Notes on a nanobody against 8-oxo-dGTP diphosphatase from Mycoplasmatota

The target is 8-oxo-dGTP diphosphatase from Mycoplasmatota, possibly one domain of it: MMIFKYTLVFIKCEDEILLINREKPSWMGRWNGIGGRIEDGETPDECAKRELFEETGMVVDDLQCLAKVGWIISDDYETLGGMYCYLGEIDHSKKIHTPVKTDEGIIDWKKISWIMDEENTGIPDNIPTFLPGMLVGDYKTYLCKYLHKFDLLGETIEHSLEFPDIKIK
The starting binder, a nanobody numbered sequentially along the chain shown: QVQLVESGGGLVQAGGSLRLSCTASGRTSSIMIMAWFRQAPGKEREFLATVFWANGRAYYMDSVKGRFTISRDKGKNTVYLQMDSLKPEDTAVYYCTAVLAGTVGGQYWGQGTQVTVSS

Predicted starting complex, target first:
């Protein structure tokens, strides 16, 4: 009964984060973190490193889990899910050239100022909620409430910043 | 390395205002984010607000949204916290932090400044 079944990985180099624009549902057409589903017998840390390598070819040993992000759609507890969110940092000498087309989509370095721009509709709506805390070392568990399931033109996100009243595992 | 010095703390009556400043010195060209935290006696450190250095965009925790304003002056390497409508519950040591671009673990903290709000 594990509801945190996914990982999301942000790799930071200077003032940029490596993002992926996926070619297939879910989250197609918006820039998101690297990541995927945790496999049977795999820890979240192992999944984060595996997905990073599979999607980008990068190896970053010092990934830190700095948030957990849960979601619920239409207050339906059967939709309850979540992800472990990781931040890793590299210096410029290890920065891969982008944009690059991969089997999963296009990867590219994006300025954090662009990611956090209020008018930006090219990222999932929940990233501005939890990324600022991750960047300043304020670990939290978040609950993001959605009215509708994610899609390319996904509708609105309602969210809360805390999970204290909901037992998730 | 970056050194951070907070100032502007002090004693103020409930309902009053204070403006905190935090000035960065040293290798400041890499500053990406500055933020304010506070810690009241016997409590865990609380994140309050952050400002992104490049575009000045700010984010606030609900506990201070509408009462506190974070801003920055790039020319002075200074971040500010304007605190309005102060309550006794805002009594704490306020800490400034800076996160630098380009270095793993490149986060620096000030020594803190005391804010005391009397009823």
Every structure here is a computed model, and every change in binding is a model's estimate from those structures, not a measurement.

With L100Q, T103H and Q107F, the binder is predicted to hold the target far less firmly. All three positions lie in CDR3. In the parent sequence, Q107 does the most: its side chain hydrogen-bonds to the backbone of the target's V136 and packs against that residue. L100 only grazes the target's K12, and T103 its E89. The model finds no reliable placement for the new side chains. Phenylalanine cannot replace the hydrogen bond of Q107, which may be part of the loss, though the three replacements are not separated. The parent sequence stays as it was.

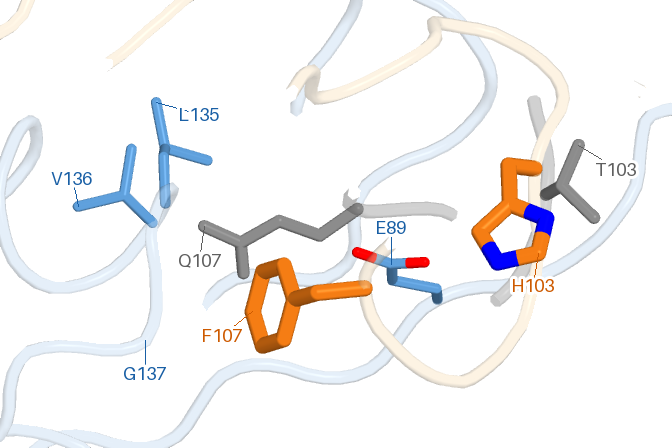
Q107F and T103H in orange over the old side chains in gray, with the target's E89, L135, V136 and G137 in blue. Each close-up shows one of several predicted models, with close polar atoms joined by dashes; the discussion ignores those that don't recur across predictions.

Binding with A54D and R57K is predicted to improve. Both replacements are in CDR2. A54 has no steady contact, while D54 comes near the target's D15, a like charge. R57 hydrogen-bonds through its side chain to the backbone of the target's M116 and D117 and packs on D117 and E118; K57 merely brushes E118. Elsewhere, the binder's F47 gains packing on the target's P132, and V104 loses a backbone hydrogen bond to E89. On balance these contacts do not explain the gain. Both replacements are carried forward.

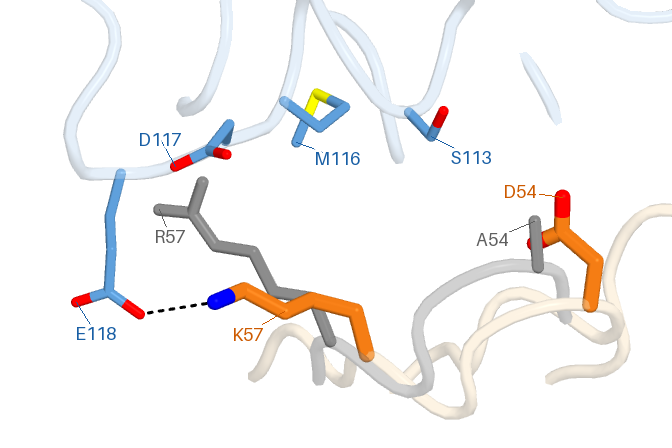
R57K and A54D, with the target's S113, M116, D117 and E118.

Once K57N, V104H and Q107M are in the sequence, affinity is expected to be much lower. K57, in CDR2, has only its faint touch on the target's E118 to lose, and V104, in CDR3, now has no steady contact. Q107 still bonds through its side chain to the backbone of V136. The model gives no trustworthy position for any of the three new residues. Methionine, like phenylalanine before it, lacks the amide that makes the Q107 bond, a possible reason for the drop. The parent sequence is kept.

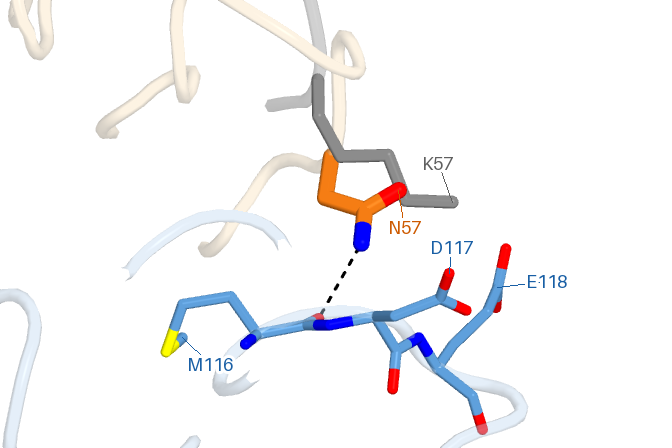
K57N, with the target's M116, D117 and E118.

In the M32I, A35R and Y59K variant, the interaction with the target is predicted to be weakened. M32, in CDR1, packs on the target's K12, D15 and I112; I32 keeps only D15. K59, in CDR2, retains both the side-chain hydrogen bond to the backbone of M116 and the packing there that Y59 makes. Position 35, in CDR1, grazes V136 before and after. The whole pose shifts, however: F37 loses V136 and D138, and F47 loses P132, while F52 and D54 both gain contact with S113 and G102 gains a backbone hydrogen bond to E89. Arginine is far larger than alanine and charged, which may help cause the shift. The candidate is set aside.

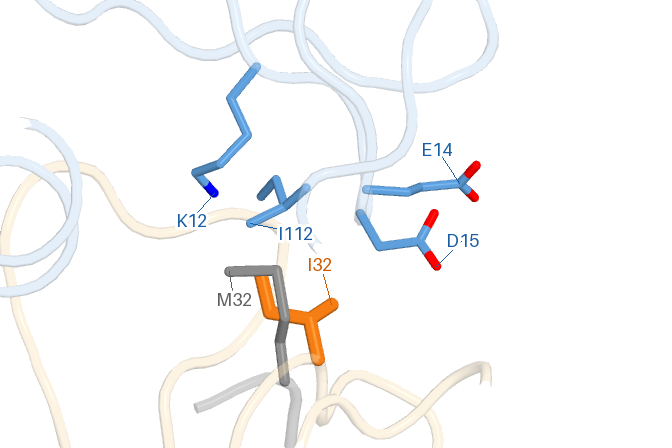
M32I, with the target's K12, E14, D15 and I112.

With A35E, Y59G and A101P, the binder is predicted to hold the target far less firmly. A35 sits lightly beside the target's V136. Y59 bonds to the backbone of M116 and packs on it, and A101, in CDR3, packs on E14. The new interface is not modelled with confidence, so its contacts cannot be read. Glycine has no side chain with which to do the work of Y59, a plausible share of the loss. The parent sequence does not change.

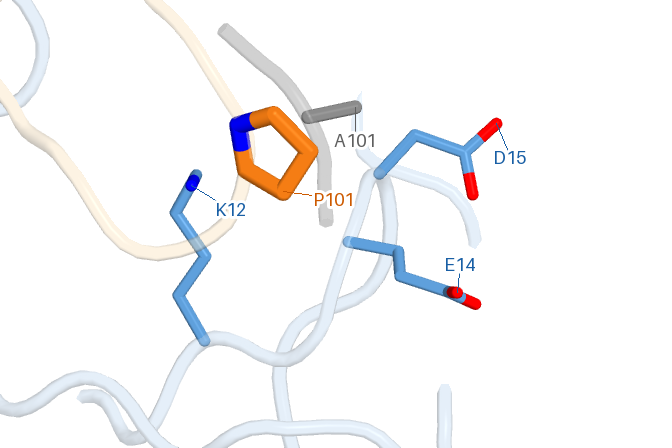
A101P, with the variant laid onto the earlier design's pose, beside the target's K12, E14 and D15.

Binding with N55H, G102N and V104R is predicted to worsen greatly. H55, in CDR2, packs on the target's S113, which N55 only grazes. In CDR3, position 102 trades a light touch on E14 for one on E89, and position 104 has no steady contact either way. D54 also moves out of its uneasy closeness to D15. Nothing in these contacts accounts for so large a drop, and the candidate is not kept.

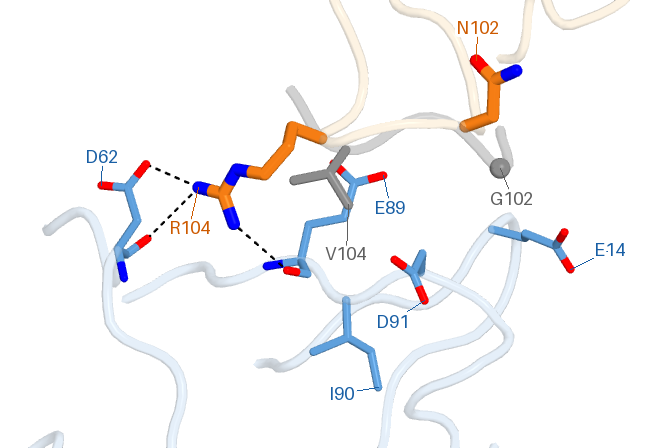
V104R and G102N, with the target's E14, D62, E89, I90 and D91.

Once I33V, G102I and Q107E are in the sequence, affinity is expected to be much lower. I33, in CDR1, packs on the target's L135; G102 grazes E14; Q107 holds the backbone of V136 through its side chain. None of the replacements has a dependable modelled position. Q107E again removes the neutral amide, this time for a negative charge, and that may contribute. The other two replacements could matter as much. The parent sequence stands.

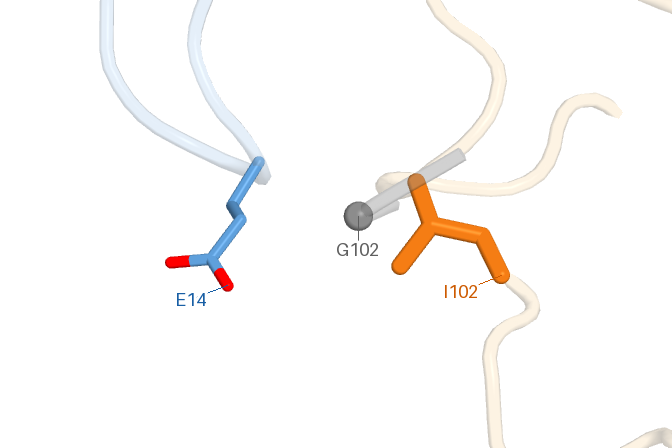
G102I, with the variant laid onto the earlier design's pose, beside the target's E14.

In the M32L, K57N and V104P variant, the interaction with the target is predicted to be strengthened. L32 packs on the target's D15 alone, giving up the K12 and I112 contacts of M32. N57 has no steady contact. P104 packs on E89, I90 and D91, where V104 had no lasting hold. L100 gains a backbone hydrogen bond to K12, A101 gains one between its backbone and that of E14, and D54 no longer crowds D15. The new packing at 104 may help, but the three replacements arrive together. K57N also appeared in an earlier candidate with a poor prediction, so its company evidently matters. All three are carried forward.

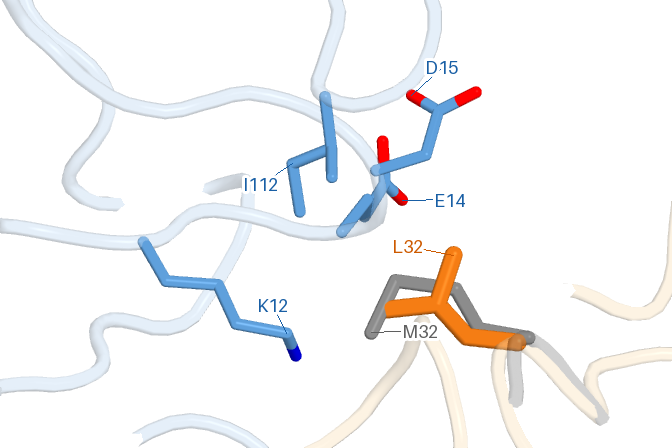
M32L, with the target's K12, E14, D15 and I112.

With A101K and Q107M, the binder is predicted to hold the target less firmly. K101 packs on the target's E14 and D15, a reasonable setting for a positive charge, but the backbone bond between A101 and E14 disappears, as does the one from L100 to K12. M107 packs on V136 without the side-chain hydrogen bond of Q107. That lost bond may outweigh the packing, although A101K could also be responsible. The parent sequence is retained.

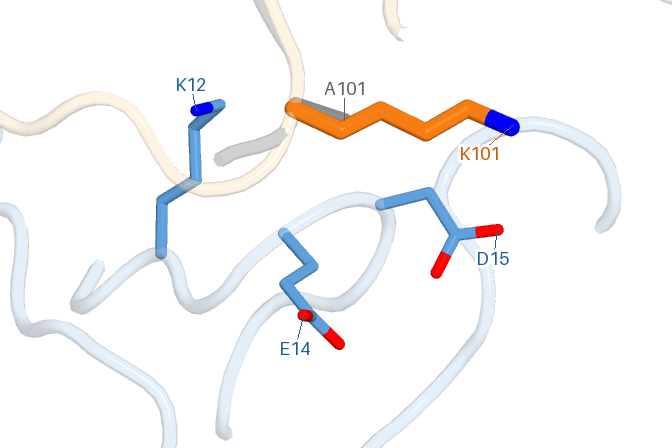
A101K, with the target's K12, E14 and D15.

Binding with L32F, N57R and P104I is predicted to worsen greatly. F32 packs on the target's K12, D15 and I112, more than L32 reaches, and R57 lightly touches D117 and E118. I104, though, has no steady contact where P104 packs on E89, I90 and D91. T103 picks up D91, while the backbone bonds of L100 and A101 are lost. The missing contact at 104 is a likely contributor, not a proven one. The candidate goes no further.

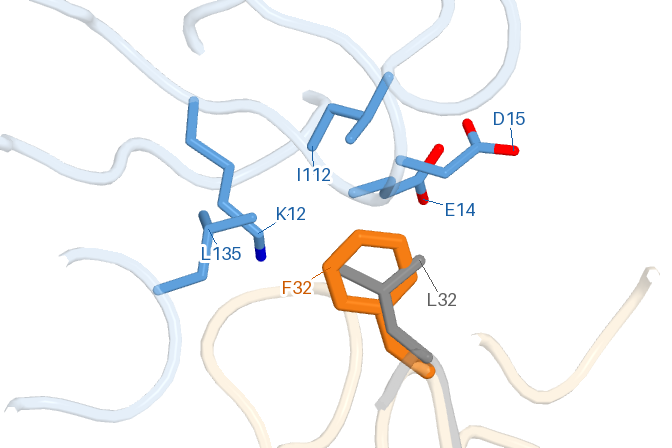
L32F, with the target's K12, E14, D15, I112 and L135.

Once L32N, I33T and G102L are in the sequence, affinity is expected to be much lower. L32 packs on the target's D15, I33 on L135, and G102 skims E14 and E89. The model cannot place the replacements reliably. Threonine is smaller and more polar than isoleucine, so it probably suits the greasy side chain of L135 less well. The parent sequence is unchanged.

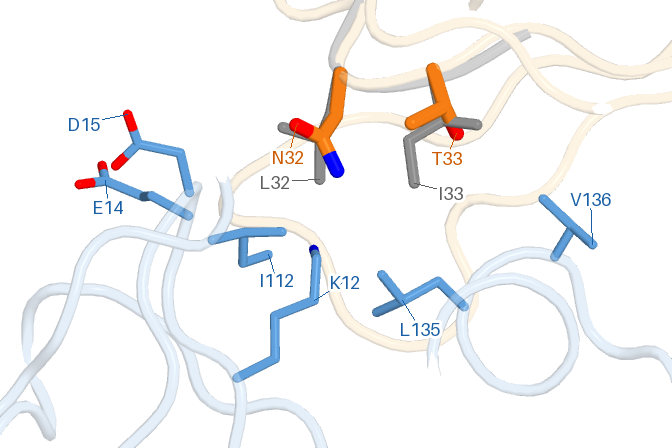
L32N and I33T, with the variant laid onto the earlier design's pose, beside the target's K12, E14, D15, I112, L135 and V136.

In the L32I, F52H and A101G variant, the interaction with the target is predicted to be greatly weakened. F52, in CDR2, packs on the target's I112, M116 and L135, a hydrophobic group. L32 packs on D15, and A101 both packs on E14 and bonds to it backbone to backbone. No confident arrangement emerges for the new residues. Histidine is more polar than phenylalanine and likely a poorer match for that group. The candidate is dropped.

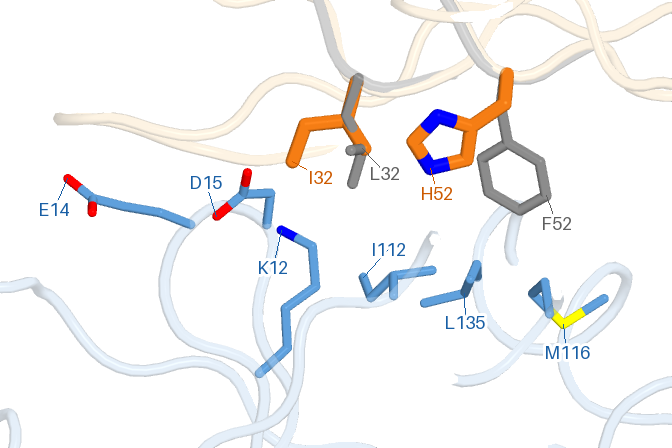
F52H and L32I, with the variant laid onto the earlier design's pose, beside the target's K12, E14, D15, I112, M116 and L135.

With Y59T and P104K, the binder is predicted to hold the target far less firmly. K104 forms a salt bridge with the target's D62 but gives up the packing of P104 on E89, I90 and D91. T59 loses the side-chain bond to the backbone of M116 and only skims P128 and P132. F52 gains P132, F47 loses G133, and A101 loses its backbone bond to E14. Threonine is much smaller than tyrosine and has no ring, which fits the lost packing. The parent sequence remains.

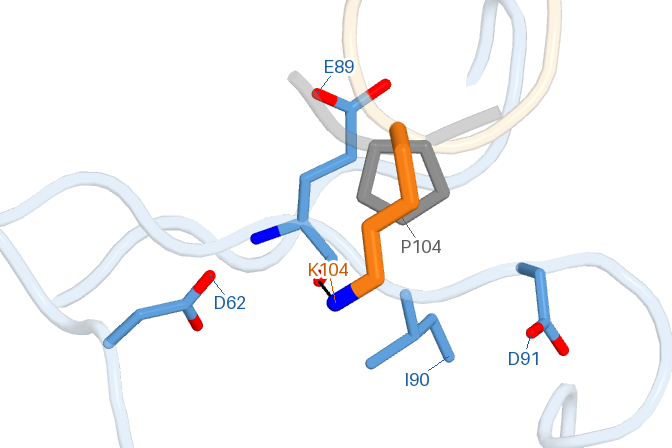
P104K, with the target's D62, E89, I90 and D91.

Binding with F52I, D54N and P104L is predicted to worsen greatly. I52 packs on the target's S113 instead of I112, M116 and L135. N54 touches D15 and S113 lightly, where D54 touches only S113. L104 keeps E89 but not I90 or D91, and the backbone bonds of L100 and A101 vanish. Isoleucine lacks the broad aromatic face of phenylalanine, which may be why the hydrophobic group is no longer covered. The candidate is not adopted.

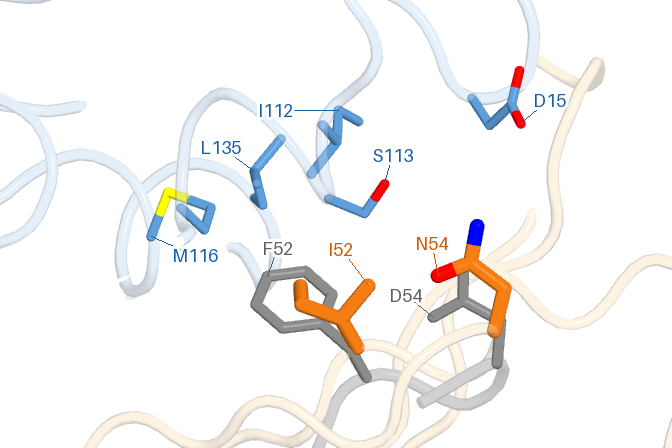
F52I and D54N, with the target's D15, I112, S113, M116 and L135.

Once Y59W, V99I and G105N are in the sequence, affinity is expected to be much lower. W59 packs on the target's M116, P128 and P132, more widely than Y59, yet makes no hydrogen bond to the backbone of M116. I99, in CDR3, packs on V136 just as V99 does. N105 loses the light touch of G105 on E89. F52 also loses L135, and the backbone bonds of L100 and A101 go. Tryptophan lacks tyrosine's hydroxyl, so added bulk may not repay the lost bond. The parent sequence holds its place.

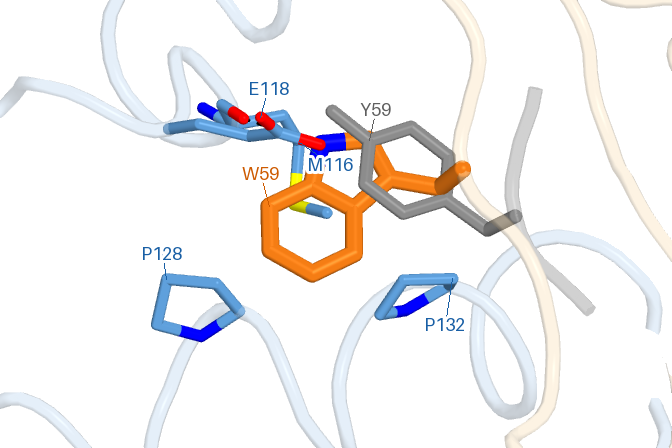
Y59W, with the target's M116, E118, P128 and P132.

In the L32Y and P104I variant, the interaction with the target is predicted to be greatly weakened. Y32 packs on the target's K12, D15 and I112, as F32 did. I104 barely reaches E89, and the backbone bonds of L100 and A101 are absent. Both candidates with an aromatic residue at 32 also carry P104I, so the two effects cannot be told apart; the shared loss of packing at 104 is one likely cause. The parent sequence stays.

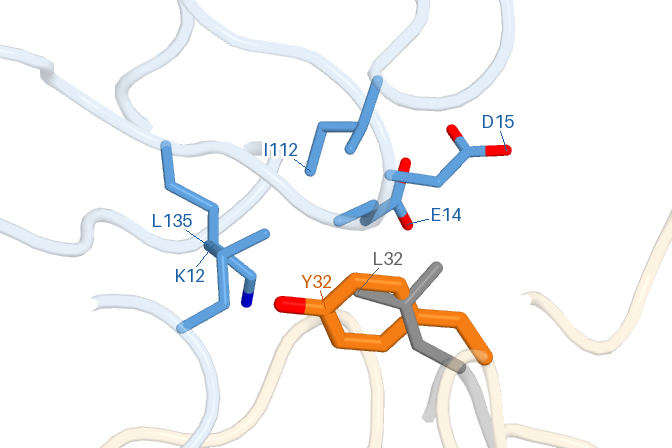
L32Y, with the target's K12, E14, D15, I112 and L135.

With L100E and P104N, the binder is predicted to hold the target less firmly. E100 only grazes the target's K12, despite the opposite charge, and the backbone bond there is gone. N104 has no steady contact. Y59 loses its bond to M116, A101 its bond to E14, and D54 again sits near D15, although G102 gains a backbone bond to E89. Asparagine is polar and offers less hydrophobic surface than proline, which may explain the lost packing at 104. The candidate is left behind.

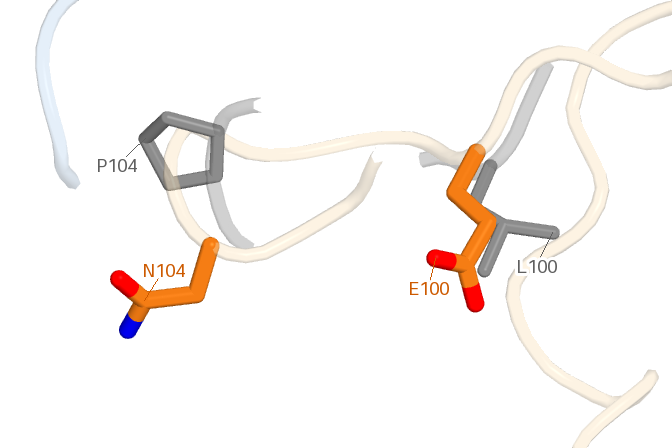
P104N and L100E, with the old binder laid onto the new pose and no target residue close enough to be drawn.

Binding with G102K, T103V and P104V is predicted to improve. K102 packs on the target's E14, which G102 only grazed. V103 touches E89 as lightly as T103 did, and V104 packs on E89 and D91, giving up I90. The backbone bonds of L100 and A101 are lost here too, so losing them need not spoil a design. Lysine's positive charge suits E14 and may help, but no candidate tests it alone. All three replacements are kept.

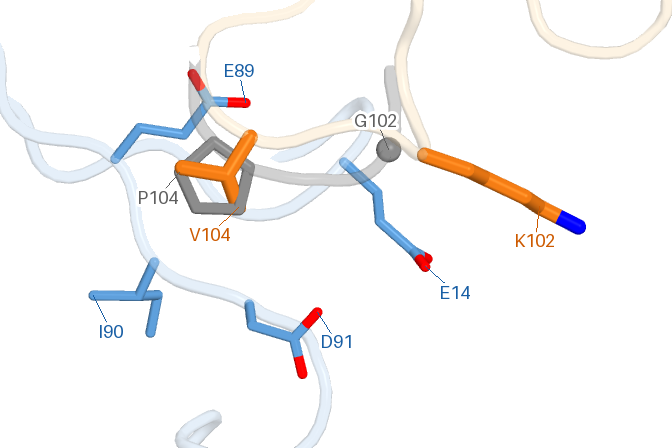
P104V and G102K, with the target's E14, E89, I90 and D91.

This last parent sequence is the best of the run, predicted to bind far better than the starting design: QVQLVESGGGLVQAGGSLRLSCTASGRTSSILIMAWFRQAPGKEREFLATVFWDNGNAYYMDSVKGRFTISRDKGKNTVYLQMDSLKPEDTAVYYCTAVLAKVVGGQYWGQGTQVTVSS

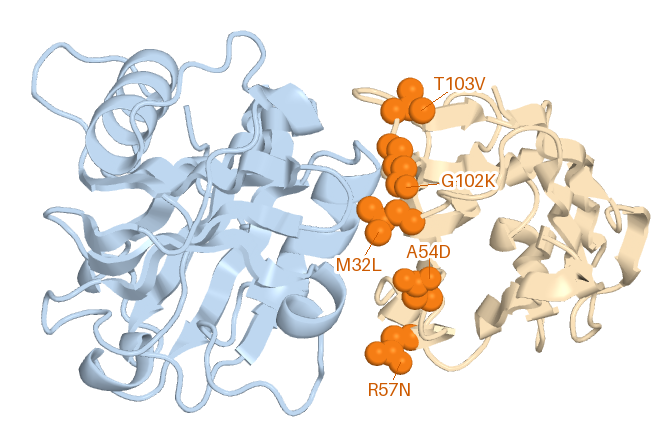
The whole final complex, with the target in pale blue, the binder in pale orange, and side chains that differ from the start as orange spheres.

What the predictions favor is a hydrophobic center with a few well-placed polar contacts. F52 covers the target's I112, M116 and L135, and I33 packs on L135. Both replacements tried at each position sit in candidates with much poorer predictions, so a large aromatic at 52 and isoleucine at 33 are the safer choices. F37 and F47 add packing around V136 and D138 and were never varied. A35 is best left small: both charged replacements there accompany losses.

Y59 combines packing on M116 and P132 with a side-chain hydrogen bond to the backbone of M116. Lysine keeps that bond, tryptophan keeps the packing, and neither belongs to a favored candidate. Q107 needs its neutral amide for the backbone of V136; phenylalanine, methionine and glutamate all appear in weaker candidates.

Near the target's acidic E14, E89 and D91, the favored design has lysine at 102 and a compact hydrophobic residue at 104. Proline and valine at 104 both reach E89 and D91 in favored candidates, whereas isoleucine, leucine, lysine and asparagine lose that pairing. Valine did little at 104 in earlier settings, so its value depends on its neighbors. Leucine at 32 is favored, though its rivals were never tested alone, and position 57 seems to need no strong contact. The things to avoid are polar or shrunken side chains against the hydrophobic center, the loss of the Q107 amide, and trust in a single new contact, since several candidates gain one and are still predicted to bind worse.